The surface covered by the binder was a long stretch of helices and adjoining loops on a ferritin/DPS domain-containing protein from unclassified Dehalococcoidia, with aromatic and aliphatic side chains set among charged ones. Against it lay a 71-residue minibinder made of two helices. All structures and changes in binding described here were computed, and none was checked by experiment.

Target sequence: MEIETITDDAKIAISGILNRSLLVEYDFILNYPRIIDRLVNYDDIHDEQLIGDLDRLGKESMKHFNDSLKLIEKLGGEPKWKLGAIERLEDAEKLLTLQLEKEHKVLSLYKEASLVATKNKKVVKTEDFFGKLIIMVKGLPVDVINVDDIITMLDRVIIDEGRHIRLVKDSLATLNMLMNKRTE

Starting binder sequence: SRREARELLQALLDVAARFFMRRQERTRARRDGDDGLTRAERRAISAAEEDRMFPIVNSLRERYLEYVDQE

The predicted pose of the binder on its target:
Amino acid sequence: MEIETITDDAKIAISGILNRSLLVEYDFILNYPRIIDRLVNYDDIHDEQLIGDLDRLGKESMKHFNDSLKLIEKLGGEPKWKLGAIERLEDAEKLLTLQLEKEHKVLSLYKEASLVATKNKKVVKTEDFFGKLIIMVKGLPVDVINVDDIITMLDRVIIDEGRHIRLVKDSLATLNMLMNKRTE
Amino acid sequence: SRREARELLQALLDVAARFFMRRQERTRARRDGDDGLTRAERRAISAAEEDRMFPIVNSLRERYLEYVDQE
Repeated sequence: MEIETITDDAKIAISGILNRSLLVEYDFILNYPRIIDRLVNYDDIHDEQLIGDLDRLGKESMKHFNDSLKLIEKLGGEPKWKLGAIERLEDAEKLLTLQLEKEHKVLSLYKEASLVATKNKKVVKTEDFFGKLIIMVKGLPVDVINVDDIITMLDRVIIDEGRHIRLVKDSLATLNMLMNKRTE
Repeated sequence: SRREARELLQALLDVAARFFMRRQERTRARRDGDDGLTRAERRAISAAEEDRMFPIVNSLRERYLEYVDQE
């Protein structure tokens, strides 16, 4: 029996890429609520669709953070990202524009991770699998993860991040329209 | 250790979740009508909430960086 997994070097590479995505996803978790706060409490903007869309972006970012963390752990990696400085910008439009740039960045990271997995497949034969089981019984577990599970998780997040980019663009357009009405 | 790193990441998520919940509460109160606050007062409340959140996030970040730098 044969199981298709990824190479050990690919596990390290994907974990490194996902640690960078953790940084970006945490930034999203903090900043989408801050953008809503700026809209409601600074700019007096109460458009229900705009606020609802930004709220969903923040919630989905929490899910993506947890998914990336779980995959890092399944690959035998450790969450070792450095948290950067948090922006203190008070302008909702500027914050949302920055989010658009970061949504593109994180999509690129997930695509890069998916490509690493796709190009670094490795077959584990039944003999090798039983050897790893013996190691687990002796308290030295060796996890074998199916490459399809890795790619399925990453593809789901990639689809989500593509939609996030469209949603942020649409949110910026709505915000610009609302701000222009105020100057009339 | 991995356990310590995971606990620190969970603490960072918990801070973000609490800020998210408080933001939802303020947004709902504002949408439901007059909250009795001027624009300046709303800005001051928002700034105070961020001033409480950022030191907590930065403290957790500094502890995490100490863990990373020991490796």

The binder's first helix ran from the target's Glu78 and Trp81, past Tyr26 and Pro33, to Asp44 and His46. The second came back over the target's Tyr42 and Arg34 to the loop spanning Pro79 to Leu83. Each mutant was made from the working design, the best binder up to that point, and compared with it.

E50Y, in the second helix, weakened the modelled interaction. The binder's Glu50 had formed salt bridges with the target's Arg34 and Arg38, despite lying near its Asp37. The mutant could not be placed reliably, but a neutral ring would presumably be a poor partner for two arginines that had shared a carboxylate.

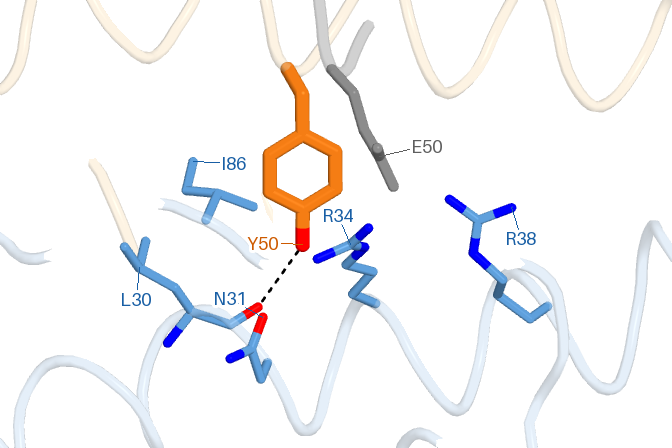
E50Y is shown near target Arg34 and Arg38, with the old side chain gray, the new one orange and target residues blue. In every panel, a dashed line is a polar contact in that particular model; only those that persist from model to model count as bonds in the text.

With Y64F, the predicted interaction became far weaker. Tyr64, late in the binder's second helix, had rested against the target's Lys80 and Trp81 and hydrogen-bonded to the backbone of Pro79 and Lys80. No dependable pose emerged, but phenylalanine lacks only the hydroxyl, which suggested that those backbone bonds mattered a great deal.

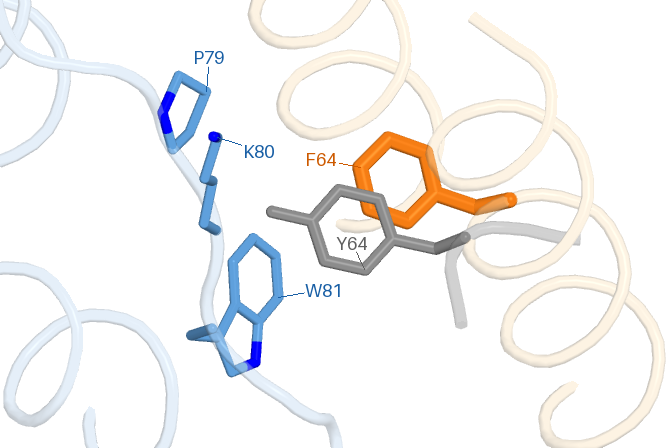
Y64F is laid onto the earlier design's pose beside target Pro79, Lys80 and Trp81.

The swap R43A also gave a weaker modelled interaction. Arg43, early in the binder's second helix, had lain against the target's Tyr42. Cutting it to a methyl probably removed useful packing surface, although the mutant's position was too uncertain to confirm that.

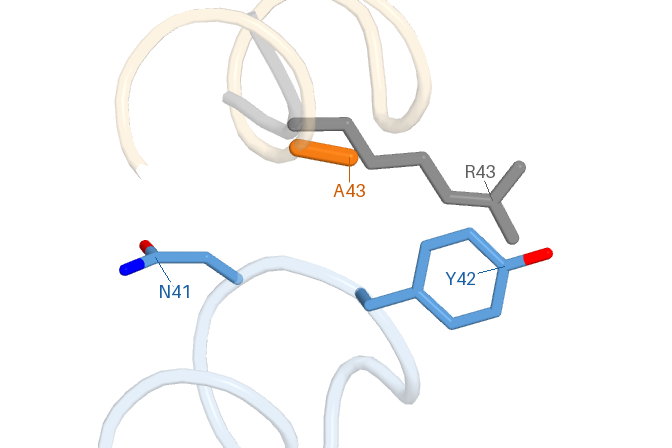
R43A appears next to target Asn41 and Tyr42.

R61M strengthened the modelled interaction and was carried forward. The binder's Arg61 had touched the target's Leu83 and hydrogen-bonded to its backbone. Methionine gave up that bond but packed against both Leu83 and Trp81, so a flexible, uncharged side chain seemed the better match for this greasy patch. Elsewhere, binder Arg39 gained a hydrogen bond to the backbone of target Tyr42, and binder Glu50 settled against target Arg34.

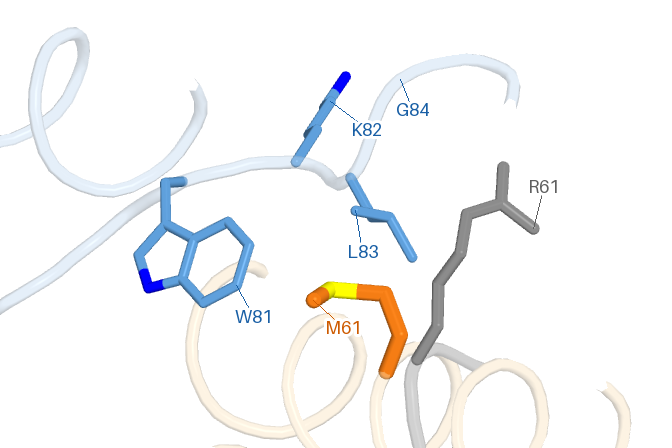
R61M is drawn with the target loop from Trp81 to Gly84.

Together, L13Y and R26Y in the first helix made the predicted interaction weaker. Binder Leu13 had contacted target Phe65; tyrosine kept that contact, reached Ile29 and Asn66, and hydrogen-bonded to the latter. Binder Ala16 also picked up target Leu30. However, binder Arg26 had formed a salt bridge with target Asp37, and its replacement only grazed Asn41. The lost charge pair may have outweighed the gains, but the two swaps were not separated.

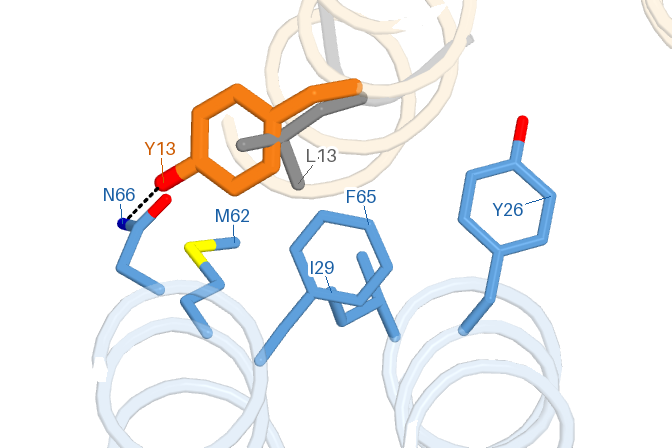
L13Y is shown among target Ile29, Phe65 and Asn66.

Pairing R26Y with F54Q left the modelled interaction much weaker, with no trustworthy pose. Besides removing the charge that paired with target Asp37, this mutant replaced the binder's Phe54, whose ring had packed against the target's Arg34 and Ile86. A polar amide would plausibly cover that surface less well, though neither swap could be blamed alone.

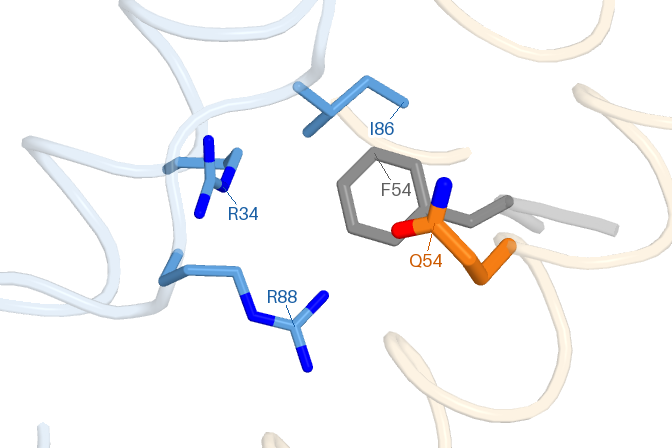
F54Q is seen beside target Arg34, Ile86 and Arg88.

E50A sharply weakened the predicted interaction. Binder Glu50 had both packed against target Arg34 and bridged to Arg34 and Arg38, and the alanine mutant had no well-defined placement. Since tyrosine had also fared poorly here, attraction to the arginines appeared to be worth more than any relief from repulsion by target Asp37.

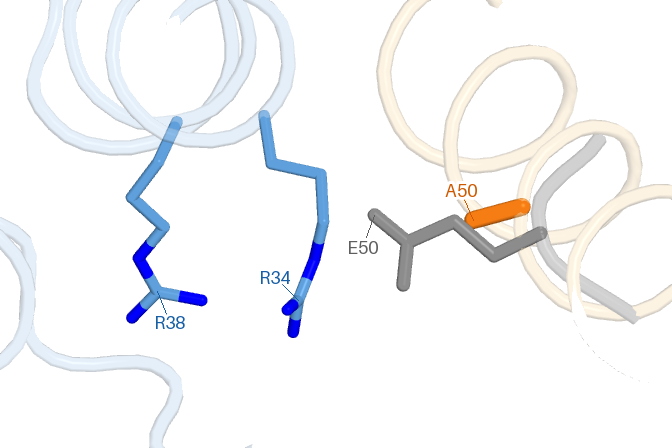
E50A is drawn with target Arg34 and Arg38.

R43A, now made in the design carrying Met61, again weakened the modelled interaction. Alanine still touched the target's Tyr42, though it had less surface to offer. The binder's Arg39 and Arg42 both lost salt bridges to target Asp44, while binder Arg31 gained contact with target His46, suggesting that the short side chain let this end of the binder shift.

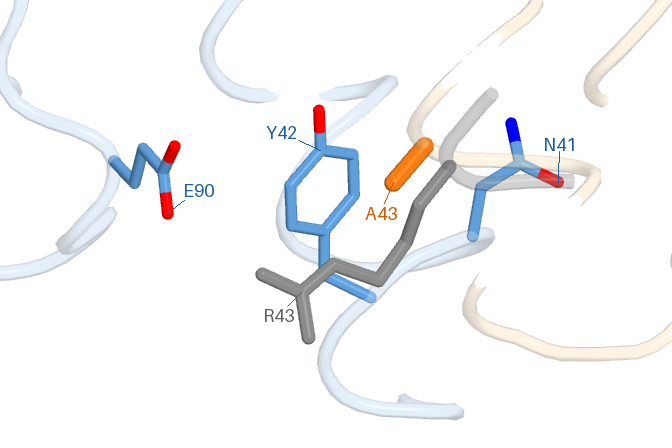
R43A is shown with target Asn41, Tyr42 and Glu90.

After F20G, the predicted interaction was essentially unchanged, and the swap was not kept. Phe20, midway along the binder's first helix, had spread over the target's Pro33, Asp55, Gly58, Lys59 and Met62, whereas glycine merely brushed Pro33. Binder Phe19 also lost target Pro33, and binder Arg39 its bridge to target Asp44. New contacts may have compensated, as binder Leu9 reached target Leu69 and binder Leu13 reached target Tyr26 and Met62. The ring apparently contributed less than its broad, partly polar footprint implied.

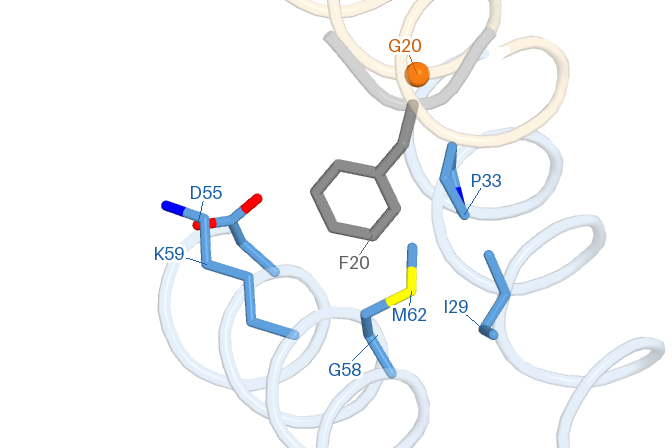
F20G appears against target Pro33, Asp55, Gly58, Lys59 and Met62.

A far weaker modelled interaction followed L9F. Leu9, early in the binder's first helix, had fitted against the target's Pro79 and Trp81. Phenylalanine is hydrophobic too, so its bulk or flat shape was the likely problem, but there was no reliable structure in which to look for a clash.

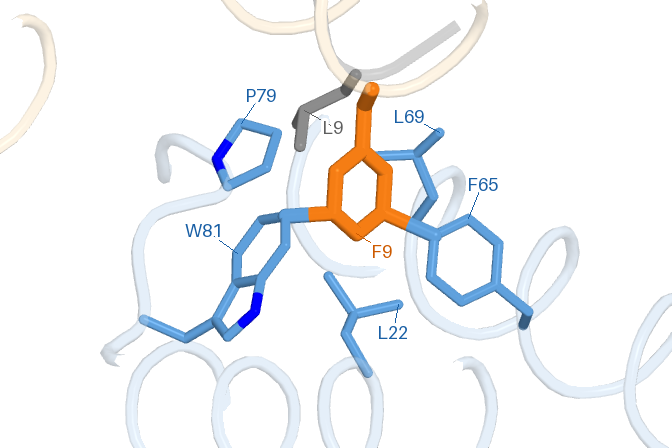
L9F is shown among target Phe65, Leu69, Pro79 and Trp81.

The double mutant L9K and F20K greatly weakened the predicted interaction and could not be positioned with confidence. One lysine replaced the leucine against target Pro79 and Trp81, and the other replaced the ring beside target Lys59. Burying a charge at the first site or repulsion at the second could each have hurt. That glycine had been tolerated at binder position 20 did not mean lysine would be.

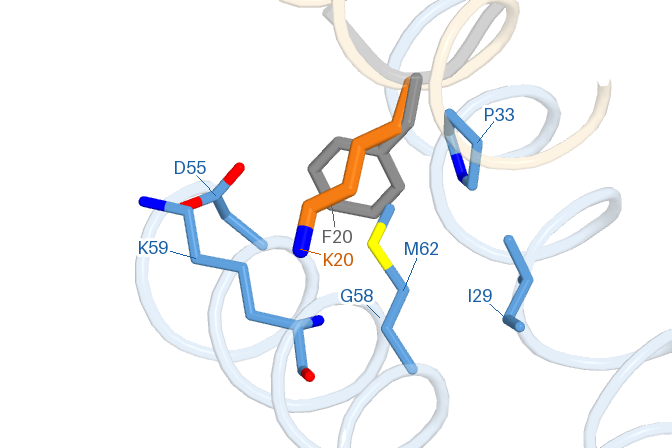
F20K is overlaid on the earlier design's pose near target Pro33, Asp55 and Lys59.

With R43I, the modelled interaction grew stronger, and isoleucine joined Met61 in the working design. Like arginine, it packed against target Tyr42. Binder Arg39 lost its salt bridge to target Asp44 but also escaped the like charge of target Arg182. Read alongside the alanine mutants, this suggested that the tyrosine ring favored a substantial hydrocarbon neighbor and needed no positive charge.

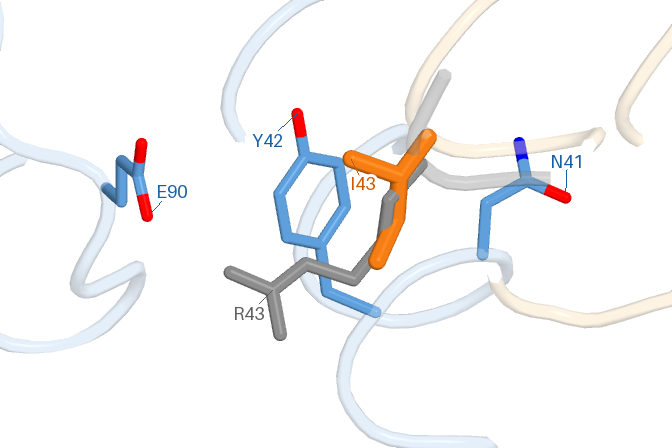
R43I is drawn beside target Asn41, Tyr42 and Glu90.

Combining R39K with I43A made the predicted interaction much weaker. Lysine preserved the hydrogen bond to the backbone of target Tyr42, alanine still touched that residue, and binder Thr27 gained contact with target Val40. These contacts did not explain so large a drop. Lost bulk at binder position 43 fitted the earlier results, but the lysine's share remained unknown.

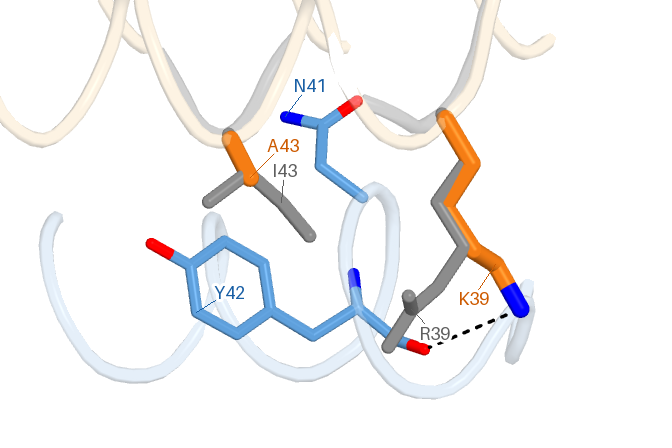
R39K and I43A are shown with target Asn41 and Tyr42.

T27Y with N58D produced a stronger modelled interaction, and both swaps were kept. In the binder's first helix, Thr27 had contacted target Ile36, whereas tyrosine lay against Val40 and Ile51. In the second, Asn58 had scarcely reached target Leu83, and aspartate made no lasting contact. Binder Arg30 gained hydrogen bonds to target His46 and the Val40 backbone, and binder Ser46 met target Tyr42, while binder Arg31 lost its bridge to target Glu48. An aromatic ring covering aliphatic side chains was an appealing explanation, but neither swap was tried alone.

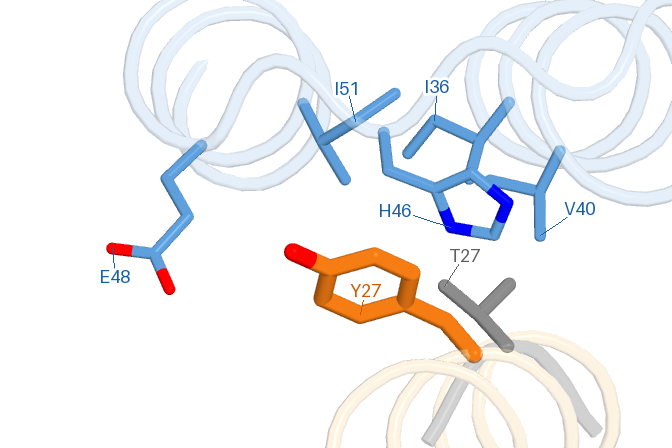
T27Y appears among target Ile36, Val40, His46 and Ile51.

L12V weakened the predicted interaction. Like leucine, valine at this first-helix position packed against target Tyr26 and made a backbone hydrogen bond to it, and it also touched target Trp81. The binder's Phe19, Arg42 and Val57 gained contacts with the target's Leu30, Asn41 and Leu83, respectively. None of this accounted for the loss, although valine's lower preference for helices might have contributed.

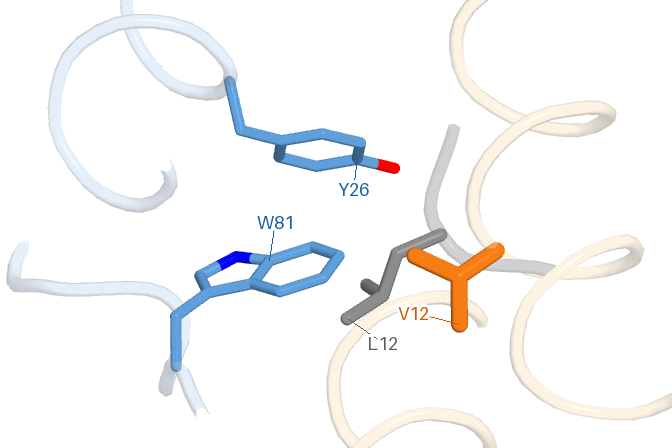
L12V is shown next to target Tyr26 and Trp81.

The modelled interaction was weaker when L60I and M61R were made together. Neither leucine nor isoleucine at binder position 60 held a steady contact with the target. Arginine at position 61 kept target Leu83 but lost Trp81. A new hydrogen bond from binder Arg2 to the backbone of target Gly76, and packing of binder Gln24 against target Asp55, evidently did not make up the difference.

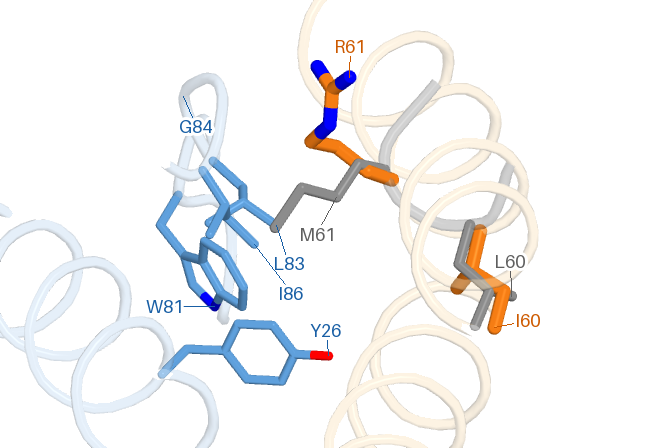
M61R and L60I are drawn with target Tyr26, Trp81 and Leu83.

M61R by itself also weakened the predicted interaction, so the swap at position 60 was not needed for a loss. Again arginine touched target Leu83 without Trp81, although binder Tyr67 gained a hydrogen bond to target Glu78. Methionine had now been favored in both directions of the exchange, probably because it spanned both hydrophobic residues.

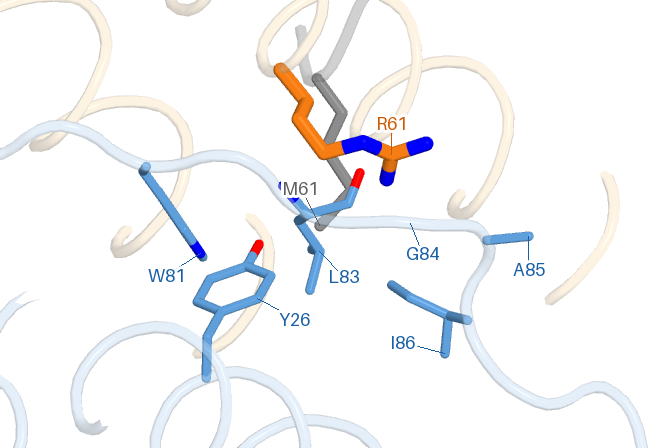
M61R is seen beside target Trp81, Leu83 and Gly84.

The best design overall carried T27Y, R43I, N58D and R61M. Its modelled interaction was far stronger than that of the starting binder, and its interface was predicted with confidence.

Final binder sequence: SRREARELLQALLDVAARFFMRRQERYRARRDGDDGLTRAERIAISAAEEDRMFPIVDSLMERYLEYVDQE

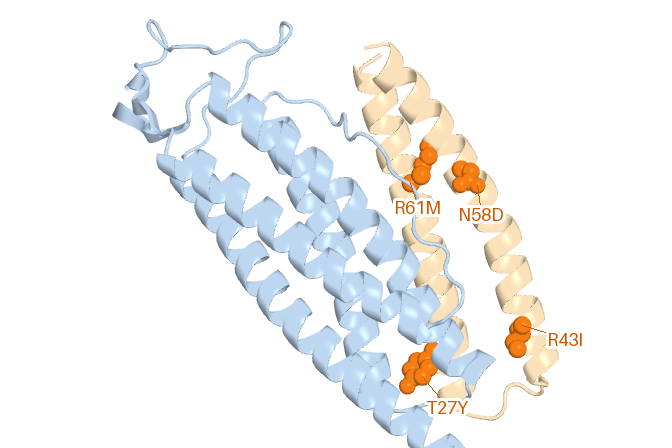
The whole final complex is shown with the target pale blue, the binder pale orange and the side chains that differ from the start as orange spheres.

For this target, the predictions favored well-fitted hydrophobic packing at both ends of the site. Around the target's Tyr26, Trp81 and Leu83, that meant leucines at binder positions 9 and 12 and methionine at 61. At the other end, it meant binder Ile43 against target Tyr42 and probably binder Tyr27 over target Val40 and Ile51, a gain seen only together with binder Asp58. They also favored specific polar partners: binder Glu50 for the target's Arg34 and Arg38, the hydroxyl of binder Tyr64 for the target backbone at Pro79, and, less certainly, binder Arg26 for target Asp37. The ring at binder position 20 appeared dispensable. The binder changes that the predictions argued against were removing the charge at 50 or the hydroxyl at 64, phenylalanine at 9, valine at 12, alanine at 43, arginine at 61, and lysines at 9 and 20 together.